# Side-chain changes in a nanobody designed against thioredoxin

The target is thioredoxin.

Target sequence: MKVTVQLFTAKWCGPCKIYKPLVRKLMKDSNAKFEEFDADEDDEAFRKLNVKNVPTLIVFNDGVQAASVIGAVRKAELLDKLGEWHVFDDS

Starting nanobody sequence: EVQLVESGGGLVQAGESLRLSCAASGSLDSDYWTGWYRQPPGKQREGVAAIFSSGTAHYAESVKGRFAISKANAKNTVYLQMNSLRPEDTAVYYCKVNDRRATYWGQGTQVTVSS

This is the structural model for those sequences.
């Protein structure tokens, strides 16, 4: 199963300043593909996935959207959700 | 097709207020969001504030507490209230709408803040 995690943020987004480093650190412990998109540079990605808020994290399993986390959530909740969707599976 | 018209710019003294408007002339779907950007003289364009269709608003740190973004859905208009203006706020201000089909930009409105 191929897991991809996409994080949507913006430079003008206050919560993103804290959330972005948190997510990056967590994804270092994962074999999942990790992609970051910025609202000012990646309009097409936001539009294609209908991203309506930042920060937004979306998890894909084999190219199919499996989950999303809208807004900045606490680390414990983020870890639970990412684990639930196999982000930290060894392979 | 959407066309955006900014208005409300001008010359003001430091400490004064201005209210910018961004009026959309076409139909916007419910999933759009609107941002205000500015380009100071000789600098790159930077994000100032944005409001999503949910009503959630975000601000650049340099304007937080002084600027307020709001929208009037019945008028297809987004406002930027700029209070306690400083010379550093001098820039051409642009609105941007990102909806499901396309990204739209206004032509810009000049804001000049003198000391």

All structures and binding effects described here come from calculation, not from experiment.

Candidate 1 changes H to K at position 58 in the binder's CDR2. The histidine rests against target W12, C13 and V54 and hydrogen-bonds to target N53. Predicted binding is reduced, and the starting design remains the current lead. No reliable binding geometry emerges; a flexible, charged lysine probably cannot replace a ring that both packs and hydrogen-bonds.

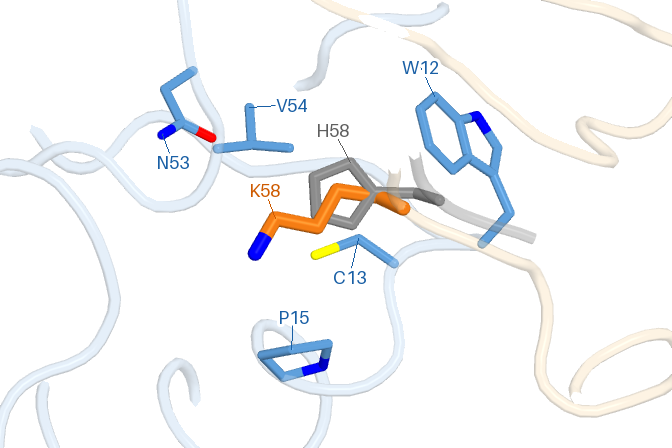
H to K at position 58 near target W12, C13, N53 and V54, with the old side chain gray, the new one orange and target residues blue. These views use one predicted model apiece and draw its polar contacts as dashes; the text follows the consensus of the predictions, so the two can differ.

Candidate 2 makes three CDR3 changes: R to L at position 101, A to L at 102 and T to I at 103. The threonine hydrogen-bonds to target R47, which the other two only graze. The set ranks worse and is dropped. Its placement is uncertain, and loss of the threonine hydroxyl is one possible cause.

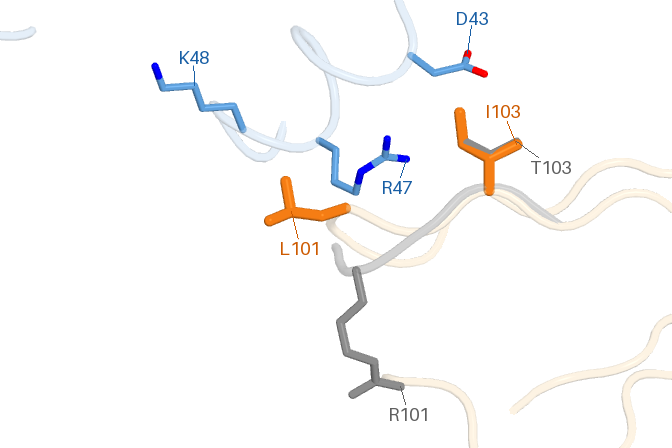
T to I at position 103 and R to L at 101, overlaid on the earlier pose near target D43, R47 and K48.

Candidate 3 changes Y to I at position 32 in CDR1 and N to L at 98 in CDR3. The tyrosine has no stable target contact, while the asparagine hydrogen-bonds to target R47. The calculation strongly favors the pair, which becomes the current lead. Binder I32 now packs against target R47 and K52, and binder L98 against target D43 and F46. The backbone of binder D99 gains a hydrogen bond to target R47. Binder D31 loses its packing and salt bridge with target K52, and binder K96 its hydrogen bond to the target A39 backbone. Added nonpolar packing plausibly outweighs these losses, though neither change can be credited alone.

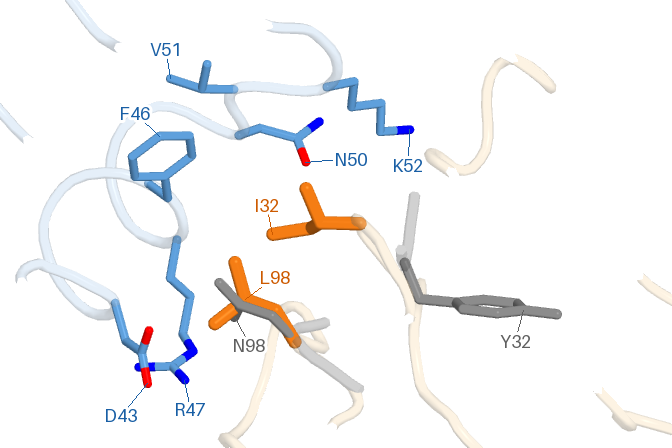
N to L at position 98 and Y to I at 32, with target D43, F46, R47 and K52.

Candidate 4 changes F to M at position 52, T to Y at 56 and L to D at 98. The phenylalanine lies against target W12, K52, N53 and V54, the threonine brushes target N53, and the leucine meets target D43 and F46. The combination is expected to hurt greatly and is discarded. No dependable complex is modelled. Losing the aromatic ring and placing a carboxylate near target D43 may both contribute.

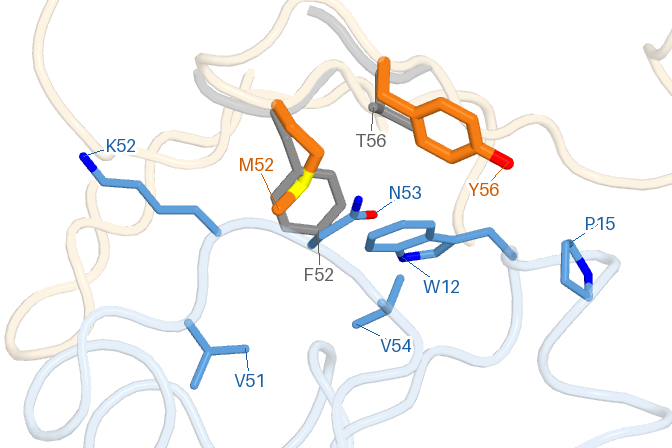
F to M at position 52 and T to Y at 56, overlaid on the earlier pose near target W12, K52, N53 and V54.

Candidate 5 changes F to A at position 52 and S to N at 53. The phenylalanine packs against target W12 and the K52–V54 loop, whereas the serine scarcely reaches target K52. This candidate ranks far worse than the current lead. Its contacts are unresolved, but alanine would probably leave a cavity where the ring sat.

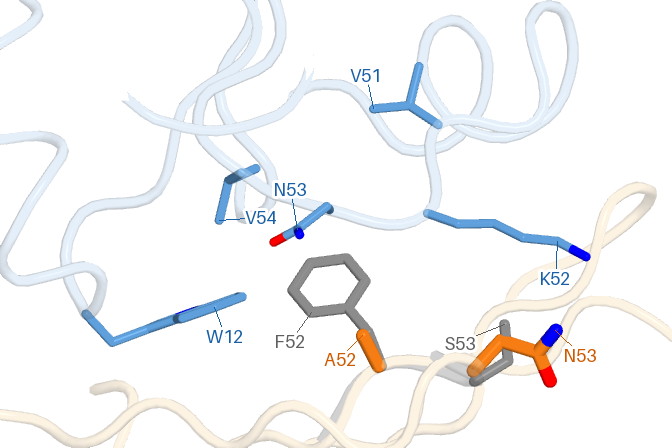
F to A at position 52 and S to N at 53, overlaid on the earlier pose near target W12 and V51–V54.

Candidate 6 changes I to Y at position 32 and W to F at 33, both in CDR1. The isoleucine contacts target R47 and K52, and the tryptophan target W12 and A39. The pair is computed to be highly unfavorable and is not kept. It yields no trustworthy pose, perhaps because restoring tyrosine undoes the isoleucine's packing while the smaller ring at 33 covers less surface.

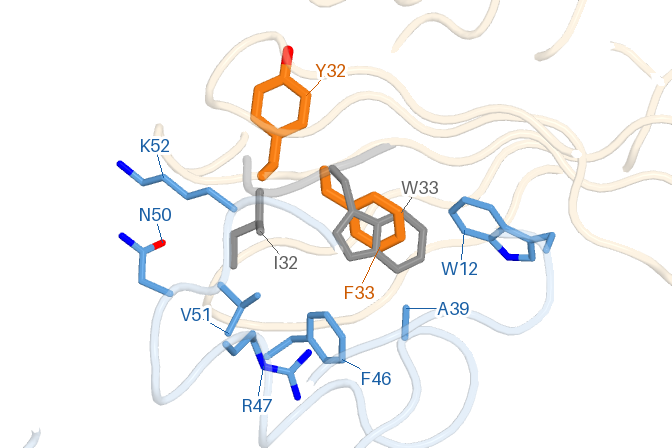
I to Y at position 32 and W to F at 33, with target W12, A39, R47 and K52.

Candidate 7 changes W to L at position 33 and T to H at 103. The tryptophan sits against target W12 and A39; the threonine hydrogen-bonds to target D43 and R47 and also packs against the former. Predicted binding is sharply reduced, so the current lead stands. The new interface is undetermined, but leucine may be too small and histidine too bulky to reproduce these contacts.

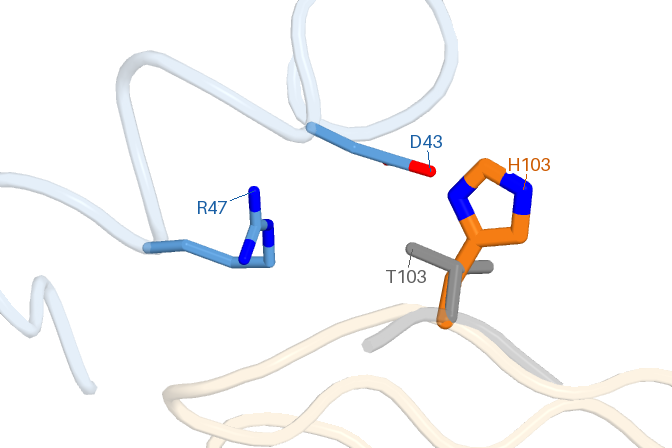
T to H at position 103, with target D43 and R47.

Candidate 8 changes L to I at position 28, a CDR1 site without lasting target contact. Predicted binding is essentially unchanged, and the change is not adopted. Isoleucine makes no lasting contact either, consistent with a conservative swap outside the interface.

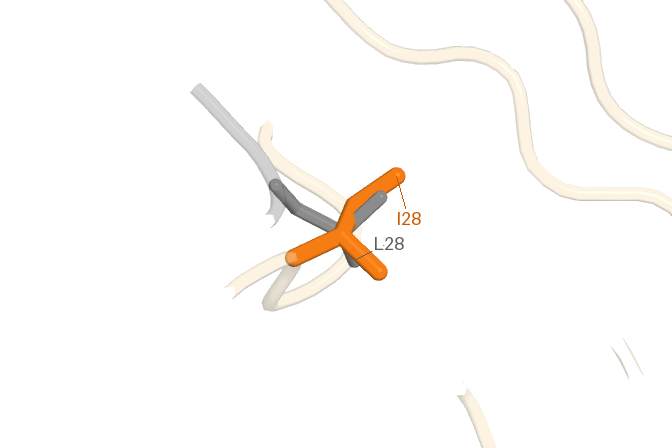
L to I at position 28, with no target residue near enough to draw.

Candidate 9 changes F to Q at position 52, K to R at 96 and R to Y at 100. The phenylalanine contacts target W12 and K52–V54, the lysine forms a salt bridge with target D43, and the arginine leans on target N50. The set is strongly disfavored by the calculation and is dropped. The binder cannot be placed with confidence. Polar glutamine may suit the ring's site poorly, although all three changes disturb existing contacts.

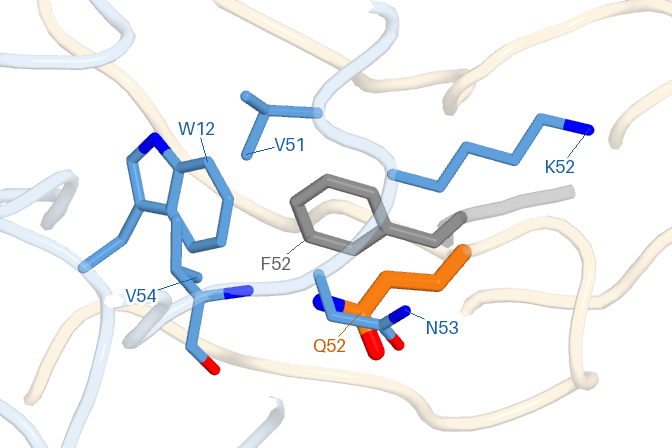
F to Q at position 52, with target W12 and V51–V54.

Candidate 10 changes S to D at position 30, S to R at 53 and Y to W at 59. Both serines graze target K52, and the tyrosine grazes target W12. It ranks about level with the current lead, which is retained. Binder D30 has no stable contact, binder R53 still only brushes target K52, and binder W59 forms a backbone-to-backbone hydrogen bond with target W12. These peripheral sites appear tolerant, and the added bond brings no evident net gain.

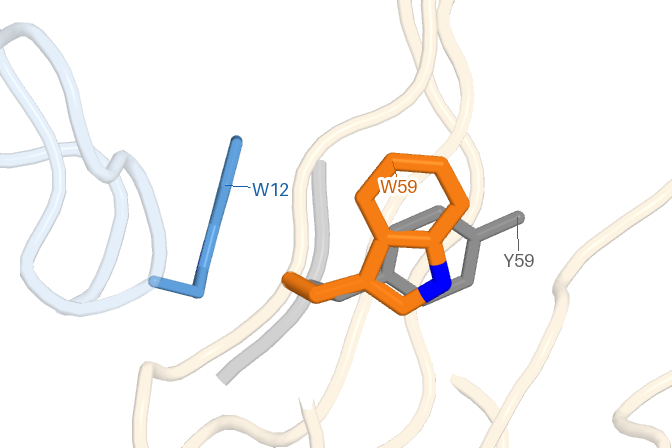
Y to W at position 59, with target W12.

Candidate 11 changes R to E at position 101 in CDR3, where the arginine makes marginal contact with target R47. The change is expected to help and is carried into the current lead. Glutamate's contact is just as marginal, so direct contacts do not explain the result. Reversing the charge near target R47 and K48 may improve longer-range electrostatics.

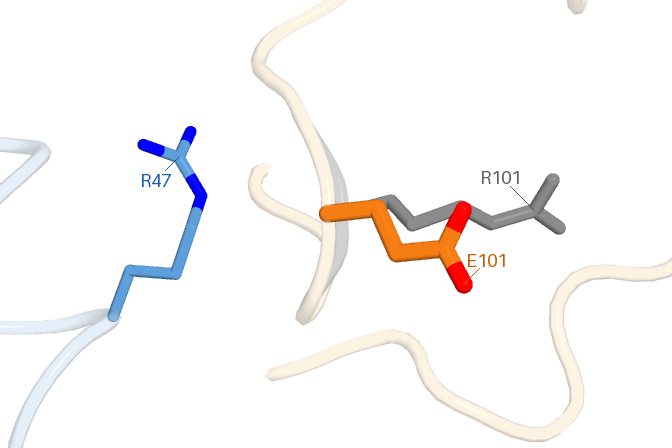
R to E at position 101, with target R47.

Candidate 12 changes F to T at position 52, where the ring packs against target W12, K52, N53 and V54. The change is computed to be very unfavorable and is rejected. No credible pose remains. This single change isolates position 52 and suggests that a small polar residue cannot replace its broad aromatic surface.

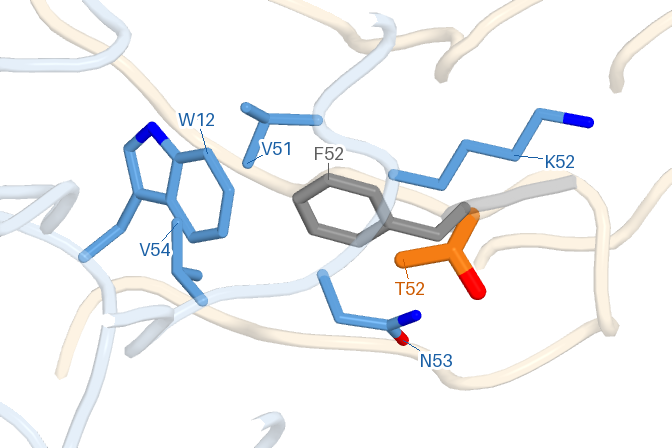
F to T at position 52, with target W12 and V51–V54.

Candidate 13 changes L to H at position 98, where the leucine lies against D43 and F46 on a target helix. It ranks worse, so leucine stays. Histidine contacts target D43 and R47 but not F46. Binder I32 loses its packing with target R47, while binder R100 leaves target N50 and sits near the like-charged target K52. The polar ring seems to fit less well and to unsettle its neighbors.

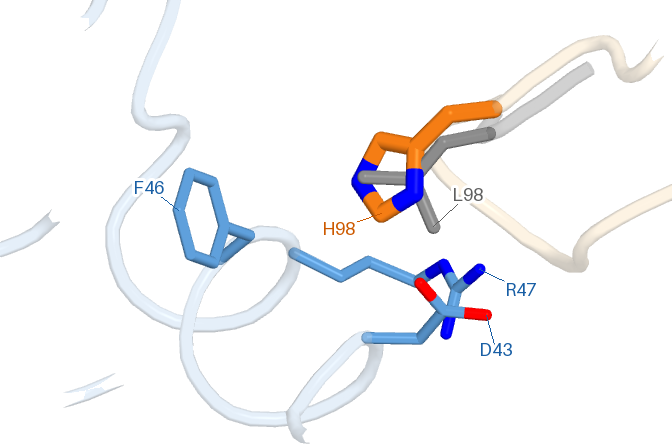
L to H at position 98, with target D43, F46 and R47.

Candidate 14 makes three CDR2 changes: S to N at position 54, T to A at 56 and Y to L at 59. The old residues lightly touch target K52, N53 and W12, respectively. Predicted binding is improved, making this the current lead. Binder N54 hydrogen-bonds to the target K52 backbone, binder A56 packs against target N53, and binder L59 only skims target W12. Binder I32 no longer packs against target K52, and binder H58 loses its packing with target C13 and a hydrogen bond to the target V54 backbone. A closer fit along the target loop may explain the gain, but the individual contributions are not separated.

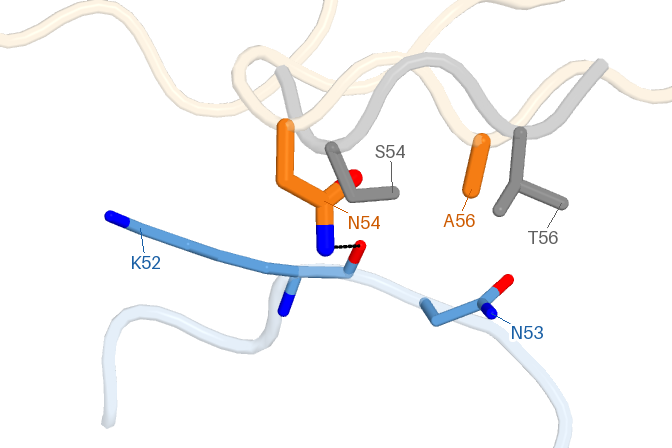
T to A at position 56 and S to N at 54, with target K52 and N53.

Candidate 15 changes H to M at position 58 and T to Y at 103. The histidine contacts target W12 and V54 and hydrogen-bonds to target N53; the threonine hydrogen-bonds to target D43 and R47. The calculation heavily disfavors the pair, leaving the current lead in place. The bound arrangement is unclear, but methionine probably forfeits the histidine's hydrogen bond, and tyrosine may hold its hydroxyl too far out.

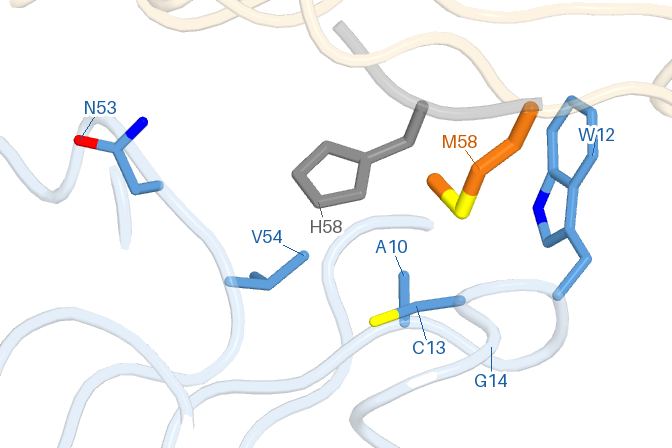
H to M at position 58, with target W12, C13, N53 and V54.

Candidate 16 changes I to F at position 32 and A to Y at 102. The isoleucine packs against target R47, to which the alanine's backbone hydrogen-bonds. Predicted binding is greatly reduced, and neither change is kept. No convincing complex is obtained; the added rings may crowd the space around target R47.

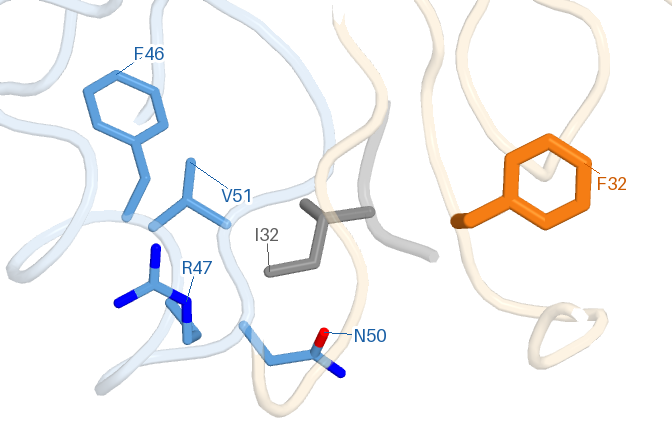
I to F at position 32, with target F46, R47, N50 and V51.

The best design overall is candidate 14, which combines its own changes with those of candidates 3 and 11 to carry I32, N54, A56, L59, L98 and E101. It ranks far better than the starting design, and its interface is predicted with moderate confidence.

Final sequence: EVQLVESGGGLVQAGESLRLSCAASGSLDSDIWTGWYRQPPGKQREGVAAIFSNGAAHLAESVKGRFAISKANAKNTVYLQMNSLRPEDTAVYYCKVLDREATYWGQGTQVTVSS

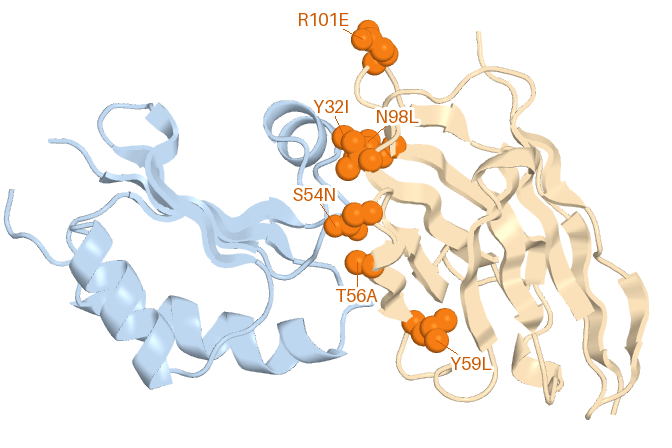
The final complex, with the target pale blue, the binder pale orange and side chains that differ from the start as orange spheres.

Against target W12 and the V51–V54 loop, the predictions favor an aromatic ring at binder position 52 and a hydrogen-bonding ring at 58, supplied by phenylalanine and histidine. Nearby, the amide of binder N54 and the small A56 are favored as part of a set with L59. Along the target's D43–R47 helix, they favor aliphatic residues at binder positions 32 and 98, a small hydroxyl-bearing residue at 103, and glutamate over arginine at 101. Binder W33 on target A39, binder Y37 hydrogen-bonded to target D40 and binder K96 paired with target D43 also persist, though none is tested alone. The predictions argue against replacing binder F52 or H58 and against histidine or aspartate at 98. On the weaker evidence of combined changes, they also discourage a smaller residue at binder position 33, aromatics at 32 and added bulk at 102 or 103.